Designing a nanobody against a bacterial carrier domain

The target is a carrier domain-containing protein from Gammaproteobacteria: MTILMKVSEIIRDVLDEELDITMGTSASDAEDWDSLANIQIIDAIEKEFDINLSIKDIDVLNKAGNVGATIDLIRYRMTS

The starting design is a nanobody: QVQLVESGGSLVQPGGSLRLSCAASGRTSDILIIGWFRQAPGKEREFVAAISWDGDITNYADSAKGRFTLSRDNTKNTVYLQMNSLKPDDTAVYYCAAIPRGGVRRRRHAYDYWGQGTQVTVSS

Backbone model:
């Protein structure tokens, strides 16, 4: 299963919604993707990929704001 | 391994204020989010408000916005729900609940730990 597929399942599960997730999808594309949902999504990502995201990493994700940037960070932390 | 105990529920008059406490014990480092729910007689349990364990992020149901405020005391592992401008419709048993780290992903099903509840009654 690809990283995009796993991240997409995480997002759908946390939001309890059937969303079409693409590399360009952002929190602004879903009403229920609020700041608390984002905390749950990040926690699930850390567990799924066995990585630790720093406060700085989370700030980058919050500002860049799309699934593609999230996947790039996941790949970087998996190889670090 | 997380225990939650609510306190502070009482009888208050309309327009009054009340502060509820949710004291956490056990493996509190496993807590991701604390939420407050309420259940009035004959109704389903409903979400009121939630706060991240670090205290930085809050979310409020529409019925609570502008009237209720969440805060956390790191030194006591306690979350507070300050309720102002109380109305008879706020009468309910209030529960705190916790989402653990690494737990179930779905928002409403992610609350694994629940307190026993504290009664709030708003009446003349």
């Amino acid at each position: 299963m690809t990283i995009l597929m796993k991240v997409s399942e995480i997002i759908r599960d946390v939001l309890d919604e059937e969303l079409d997730i693409t590399m360009g999808t952002s929190a602004s594309d879903a009403e229920d993707w609020d700041s608390l949902a984002n905390i749950q999504i990040i926690d699930a990502i850390e567990k799924e990929f066995d990585i630790n995201l720093s406060i700085k990493d989370i700030d980058v994700l919050n500002k860049a704001g799309n699934v593609g940037a999230t996947i790039d960070l996941i790949r970087y932390r998996m190889t670090s | 391994q997380v225990q939650l105990v609510e306190s502070g529920g009482s009888l208050v008059q309309p327009g009054g204020s009340l502060r509820l406490s949710c004291a956490a014990s056990g493996r509190t480092s496993d807590i991701l989010i604390i939420g407050w729910f309420r259940q009035a007689p004959g109704k389903e349990r409903e979400f009121v408000a939630a706060i991240s364990w670090d205290g930085d992020i809050t979310n409020y149901a529409d019925s609570a916005k502008g009237r209720f405020t969440l805060s956390r005391d790191n030194t006591k592992n306690t979350v507070y729900l300050q309720m102002n401008s109380l109305k008879p419709d706020d009468t309910a048993v209030y529960y705190c609940a916790a989402i653990p780290r690494g737990g179930v992903r779905r928002r409403r099903h992610a609350y694994d730990y629940w307190g026993q509840g504290t009664q709030v009654t708003v009446s003349s």

Numbering runs sequentially along each chain, without an antibody scheme. All structures and outcomes here are computed, and no affinity has been measured.

The nanobody sits on a largely helical, acid-rich surface. Its CDR1 and CDR2 loops cover target Ser35, Leu36, Ile39 and Gln40, while CDR3 arginines pair with target Asp16, Asp34 and Asp43. Each candidate makes replacements in the template, the best design so far, and is compared with it.

1. R101N replaces a CDR3 arginine that forms a salt bridge with target Asp43. Predicted binding is sharply reduced, and no reliable pose emerges. Asparagine is shorter and neutral, so it plausibly suits this acidic site less well. The starting design remains the template.

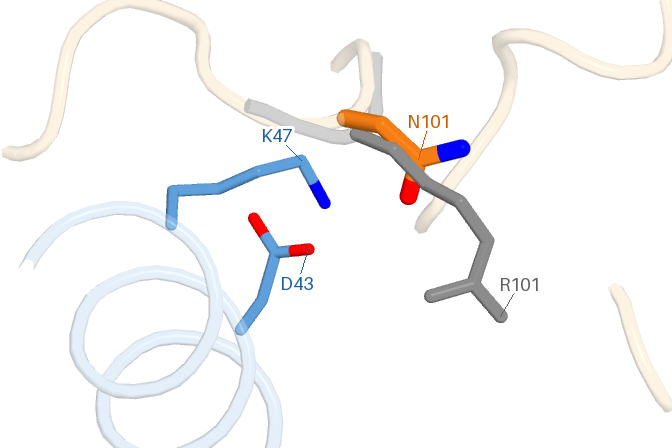
R101N beside target Asp43 and Lys47, with the old side chain gray, the new one orange and target residues blue. The close-ups each come from a single predicted structure, whose polar contacts are dashed; some don't hold up in repeat predictions, and the text doesn't count them.

2. G103S and A110D change CDR3 residues that graze target Asp43 and Gln40, respectively. By the model's reckoning, this variant binds more strongly, and it becomes the template. Neither new residue makes substantial contact, but their neighbors shift. Binder Arg107 moves its salt bridge from target Asp34 to Asp16, while Arg108 takes over Asp34 and bonds to the Val14 backbone. The benefit may come from this rearrangement.

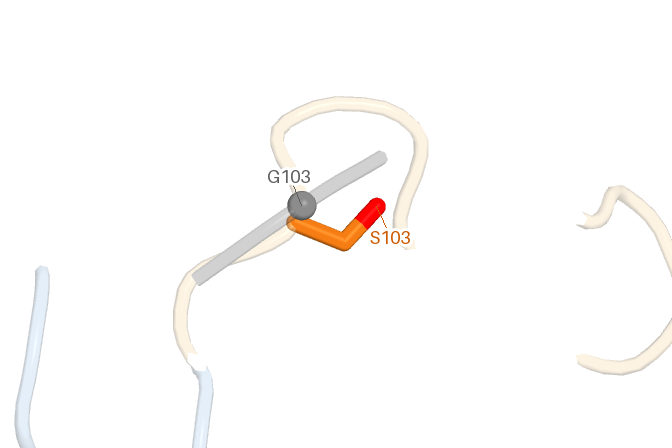
G103S, with no target residue near enough to draw.

3. I99L and H109G alter CDR3, where Ile99 brushes target Gln40 and His109 has no steady partner. We would expect far weaker binding, so both are dropped. Leu99 now rests against Gln40, while binder Ile33 loses it. These contacts hardly explain the decline, though glycine may loosen the loop.

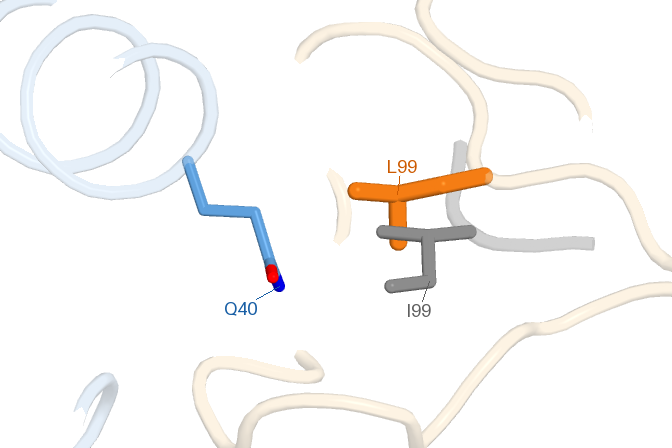
I99L beside target Gln40.

4. P100A and R107K replace a CDR3 proline without steady contacts and the arginine paired with target Asp16. Predicted affinity stands about level with the template's, and the template is kept. Lys107 preserves the salt bridge and adds a backbone hydrogen bond to target Gln40, while Ala100 grazes Asp43. Lysine seems an adequate stand-in here.

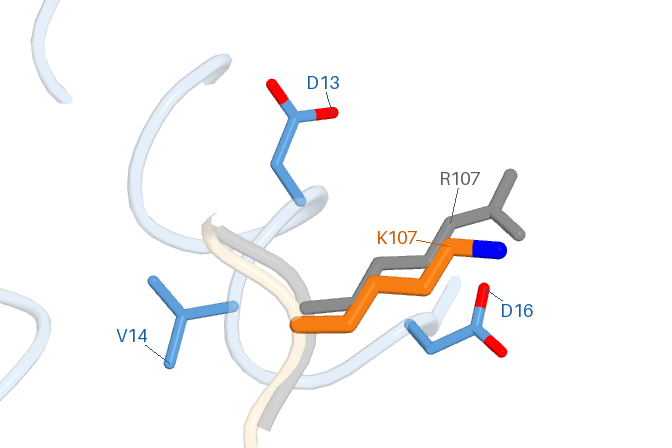
R107K with target Asp13, Val14 and Asp16.

5. S52Y enlarges a CDR2 serine that scarcely reaches target Leu36 and Ile39. The computed verdict is an improved binder, and Tyr52 joins the template. Its ring lies against Ile39, probably covering hydrophobic surface that serine leaves exposed. Because the replacement comes alone, the gain can be assigned to it.

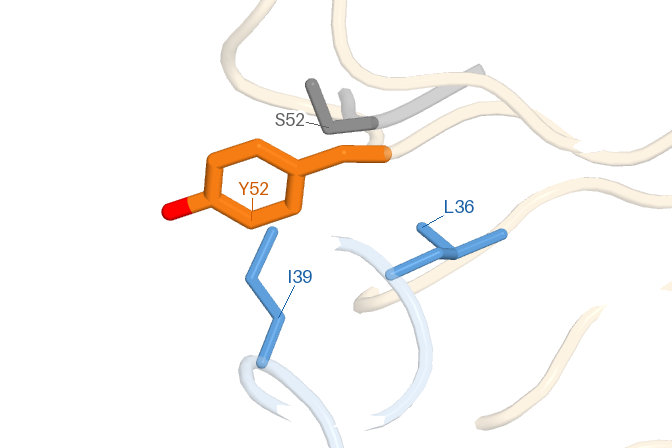
S52Y with target Leu36 and Ile39.

6. L32Q and R101P change the CDR1 leucine lying against target Ile39, Gln40 and Asp43, and the CDR3 arginine that now only skims Asp43. With both applied, binding is predicted to fall steeply, and neither is kept. No dependable pose is found. Glutamine adds polarity at a packing site, and proline removes charge and constrains the backbone, so either could be responsible.

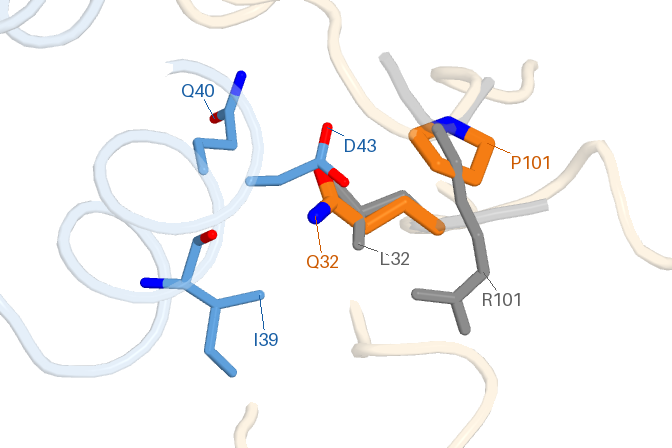
L32Q and R101P laid onto the earlier pose, near target Ile39, Gln40 and Asp43.

7. N59Y and R101N replace a CDR2 asparagine lightly touching target Asp34 and Leu36, and the arginine near Asp43. Modelled binding is greatly reduced, with no credible pose, and the template stands. R101N alone had this effect in the starting design, so we learn little about Tyr59.

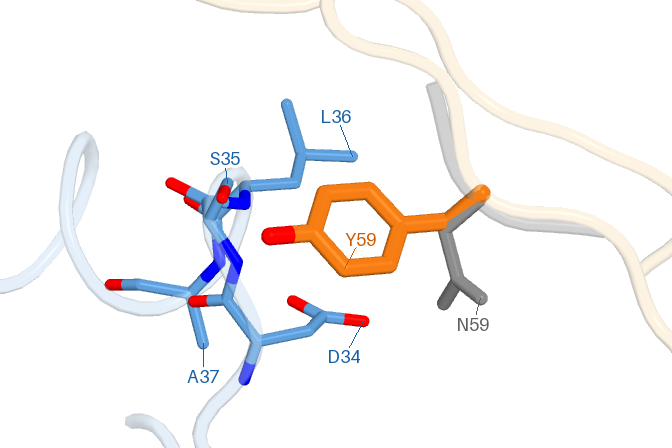
N59Y laid onto the earlier pose, near target Asp34, Ser35, Leu36 and Ala37.

8. I57P and G102S change the CDR2 isoleucine covering target Ser35, Leu36 and Ile39, and the CDR3 glycine whose backbone bonds to Asp43. The model rates this variant a far weaker binder and cannot place it reliably, so it is set aside. Proline may distort CDR2, or serine may crowd a turn that suits glycine.

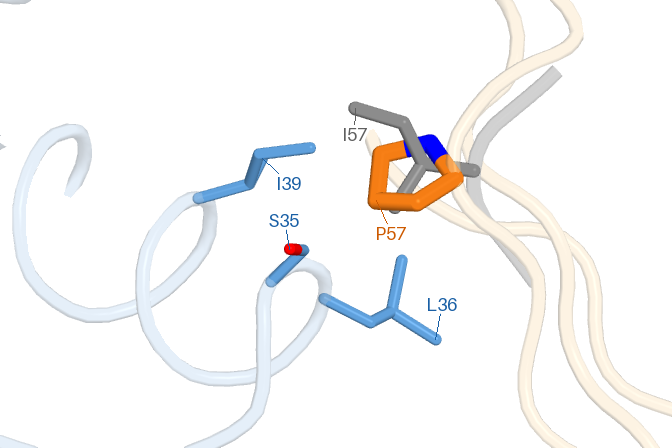
I57P laid onto the earlier pose, near target Ser35, Leu36 and Ile39.

9. R108Y replaces a CDR3 arginine that lies against target Val14 and Asp32, bonds to both backbones and forms a salt bridge with Asp32. We would expect weaker binding, and arginine stays. Tyr108 retains only the backbone bond to Val14. A neutral ring apparently cannot replace a flexible positive side chain beside this acidic loop.

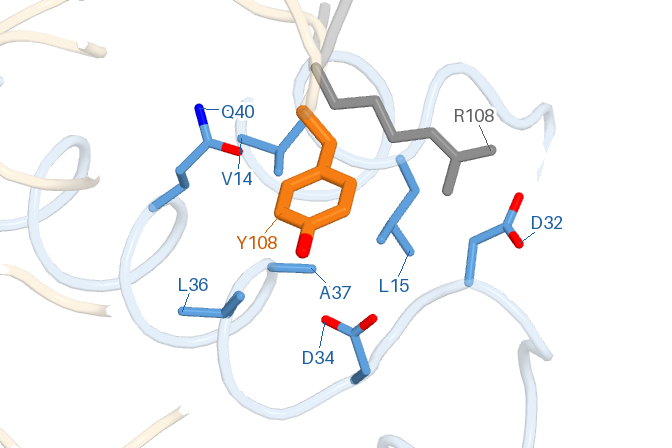
R108Y with target residues including Val14, Asp32 and Asp34.

10. I57V and I99L trim the CDR2 residue on target Ser35, Leu36 and Ile39 and reshape the CDR3 residue brushing Gln40. Predicted affinity rises above the template's, and both are carried forward. Val57 keeps the same partners, and Leu99 settles against Gln40 as binder Ile33 leaves it. Binder Arg105 gains packing on target Asp13, and Arg106 a backbone bond to Gln40. Credit cannot be divided, but Leu99's presence here points to H109G as the likelier problem in candidate 3.

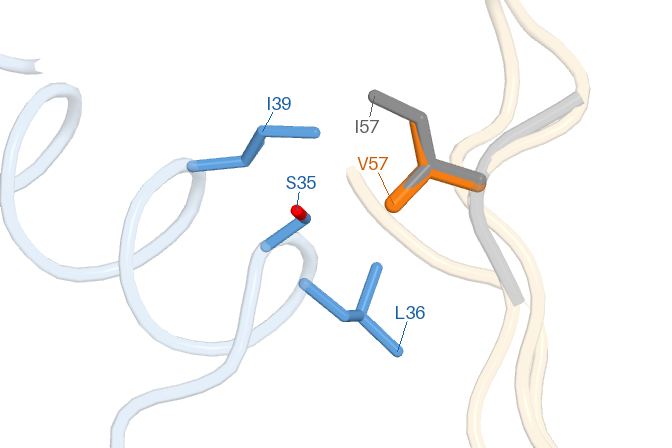
I57V with target Ser35, Leu36 and Ile39.

11. V57P and S103P replace the valine on target Ser35, Leu36 and Ile39 and a CDR3 serine skimming Asp43 and Ala44. The computed verdict is a badly impaired binder with no trustworthy pose, so the template is unchanged. Proline restricts the backbone and lacks an amide hydrogen, which could upset either loop.

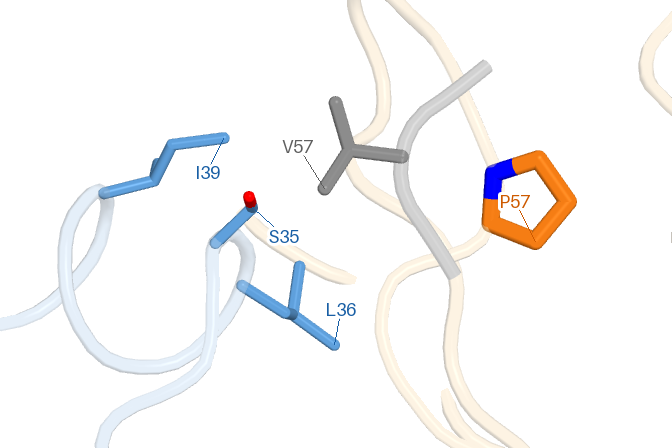
V57P laid onto the earlier pose, near target Ser35, Leu36 and Ile39.

12. I33V and R107V shorten the CDR1 residue touching target Leu36 and the arginine paired with Asp16. Binding is predicted to be much reduced, and both are discarded. Val33 still meets Leu36, but Val107 only grazes Leu36 and Gln40. Binder Val104 also loses target Lys47 and Glu48, and Arg105 loses Glu9. Valine at 107 may give up an interaction without supplying a useful substitute.

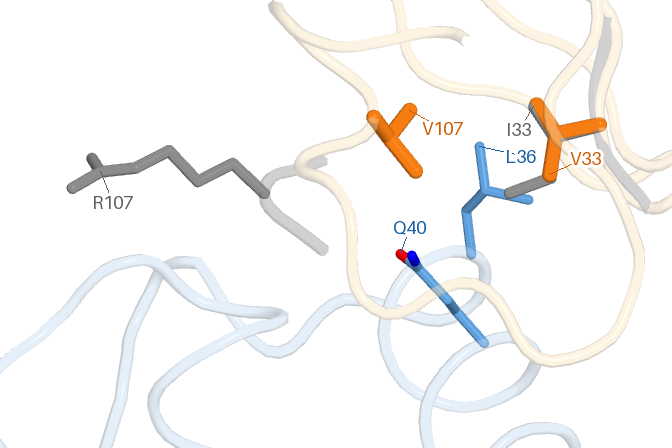
R107V and I33V near target Leu36 and Gln40, with the old binder laid onto the new pose.

13. T58K and V104K change a CDR2 threonine brushing target Leu36 and a CDR3 valine nestled against Ile10, Lys47 and Glu48. Modelled binding is reduced, and the template stays. Lys58 finds no steady partner, and Lys104 merely skims Lys47. Binder Arg106 picks up target Ile10, Val14 and Glu48, but Arg105 loses Glu9 and Asp13. Lost hydrophobic packing and repulsion from Lys47 are plausible causes.

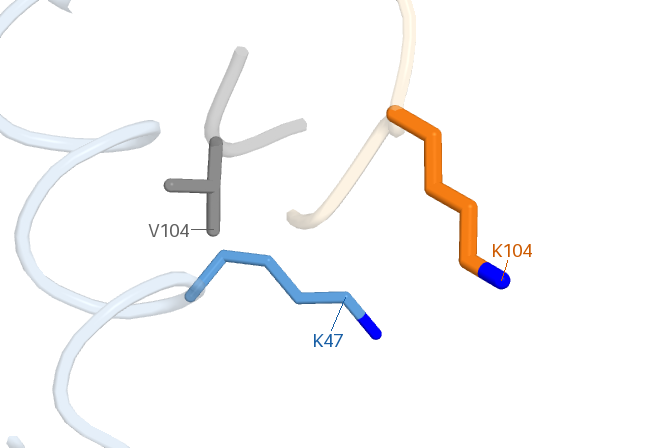
V104K near target Lys47, with the old binder laid onto the new pose.

14. L32T replaces the CDR1 leucine against target Ile39, Gln40 and Asp43. By the model's reckoning, this is a far weaker binder with no settled pose, so leucine stays. This lone replacement shows that the position matters, probably because it needs leucine's shape and nonpolar bulk.

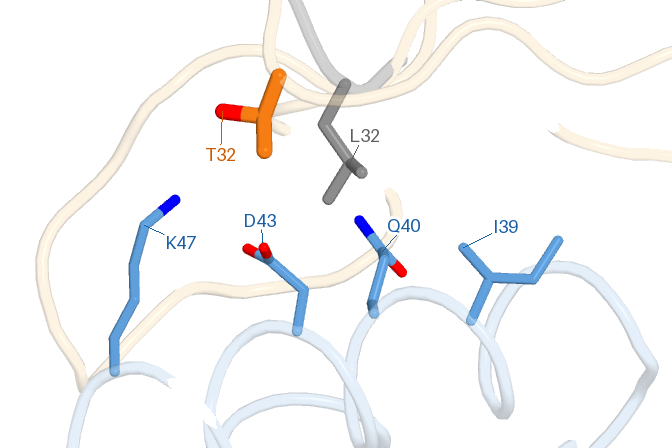
L32T with target Ile39, Gln40, Asp43 and Lys47.

15. L32M and R107K make conservative changes to that leucine and to the arginine paired with target Asp16. We would expect much weaker binding, and neither is adopted. Met32 keeps leucine's partners and Lys107 keeps the salt bridge, although binder Arg105 trades target Asp13 for Glu48. The contacts do not explain so large a loss. Lys107 was tolerated in candidate 4, which casts some suspicion on methionine.

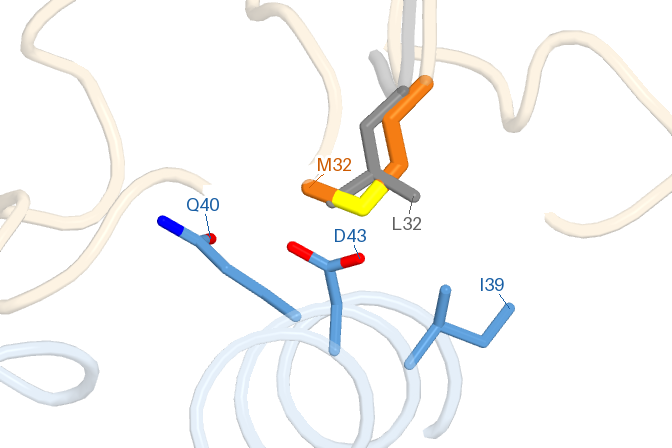
L32M with target Ile39, Gln40 and Asp43.

16. R106N and R107F replace CDR3 arginines, the first bonded through its backbone to target Gln40 and the second paired with Asp16. Predicted affinity stands above the template's, and both are kept. Asn106 hydrogen-bonds to the backbone of target Val14 and Leu15 and rests against Asp16, while Phe107 covers Leu36 and Ala37. Binder Arg101 regains its salt bridge to Asp43, and Val104 shifts from Lys47 and Glu48 toward Asp13. Together, new hydrogen bonds and aromatic packing seem to outweigh the lost charges.

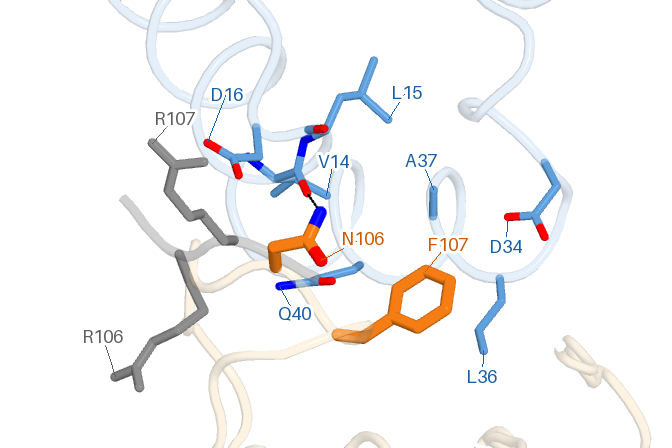
R107F and R106N near target Val14, Leu15, Asp16, Leu36 and Ala37, with the old binder laid onto the new pose.

The best design carries S52Y, I57V, I99L, G103S, R106N, R107F and A110D. It has a confidently modelled interface and is predicted to bind far better than the start.

Its sequence is: QVQLVESGGSLVQPGGSLRLSCAASGRTSDILIIGWFRQAPGKEREFVAAIYWDGDVTNYADSAKGRFTLSRDNTKNTVYLQMNSLKPDDTAVYYCAALPRGSVRNFRHDYDYWGQGTQVTVSS

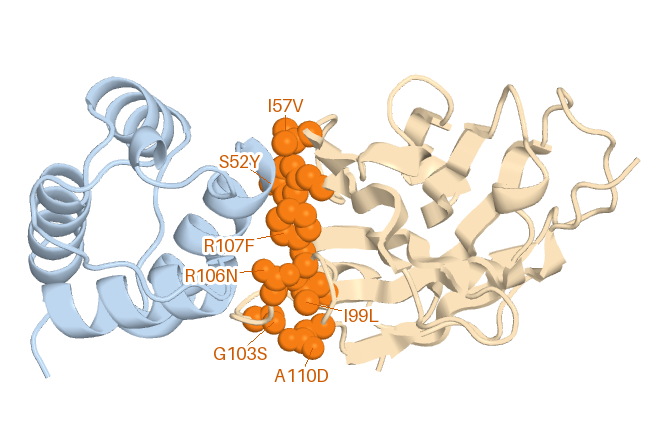
The final complex, with the target pale blue, the binder pale orange and changed side chains as orange spheres.

The predictions favor nonpolar coverage of the target helix from Leu36 to Gln40. That means leucine at binder position 32, tyrosine at 52 against Ile39, and aliphatic residues at 33, 57 and 99. Phenylalanine at 107 also fits, at least when accompanied by asparagine at 106 bonding to the target backbone. Binder Val104 supplies further packing against target Ile10 and Val14.

They also favor well-placed positive charge: binder Arg101 facing target Asp43, and Arg108 facing Asp32 and Asp34. Backbone hydrogen bonds from binder Gly102, Ser103 and Arg105 hold CDR3 against target Asp43 and Gln40.

The clearest replacements to avoid, each tested alone, are L32T, R101N and R108Y. With less certainty, because they came in pairs, the predictions also disfavor new prolines in the contact loops, glutamine or methionine at 32, lysine at 104, valine at 107 and glycine at 109.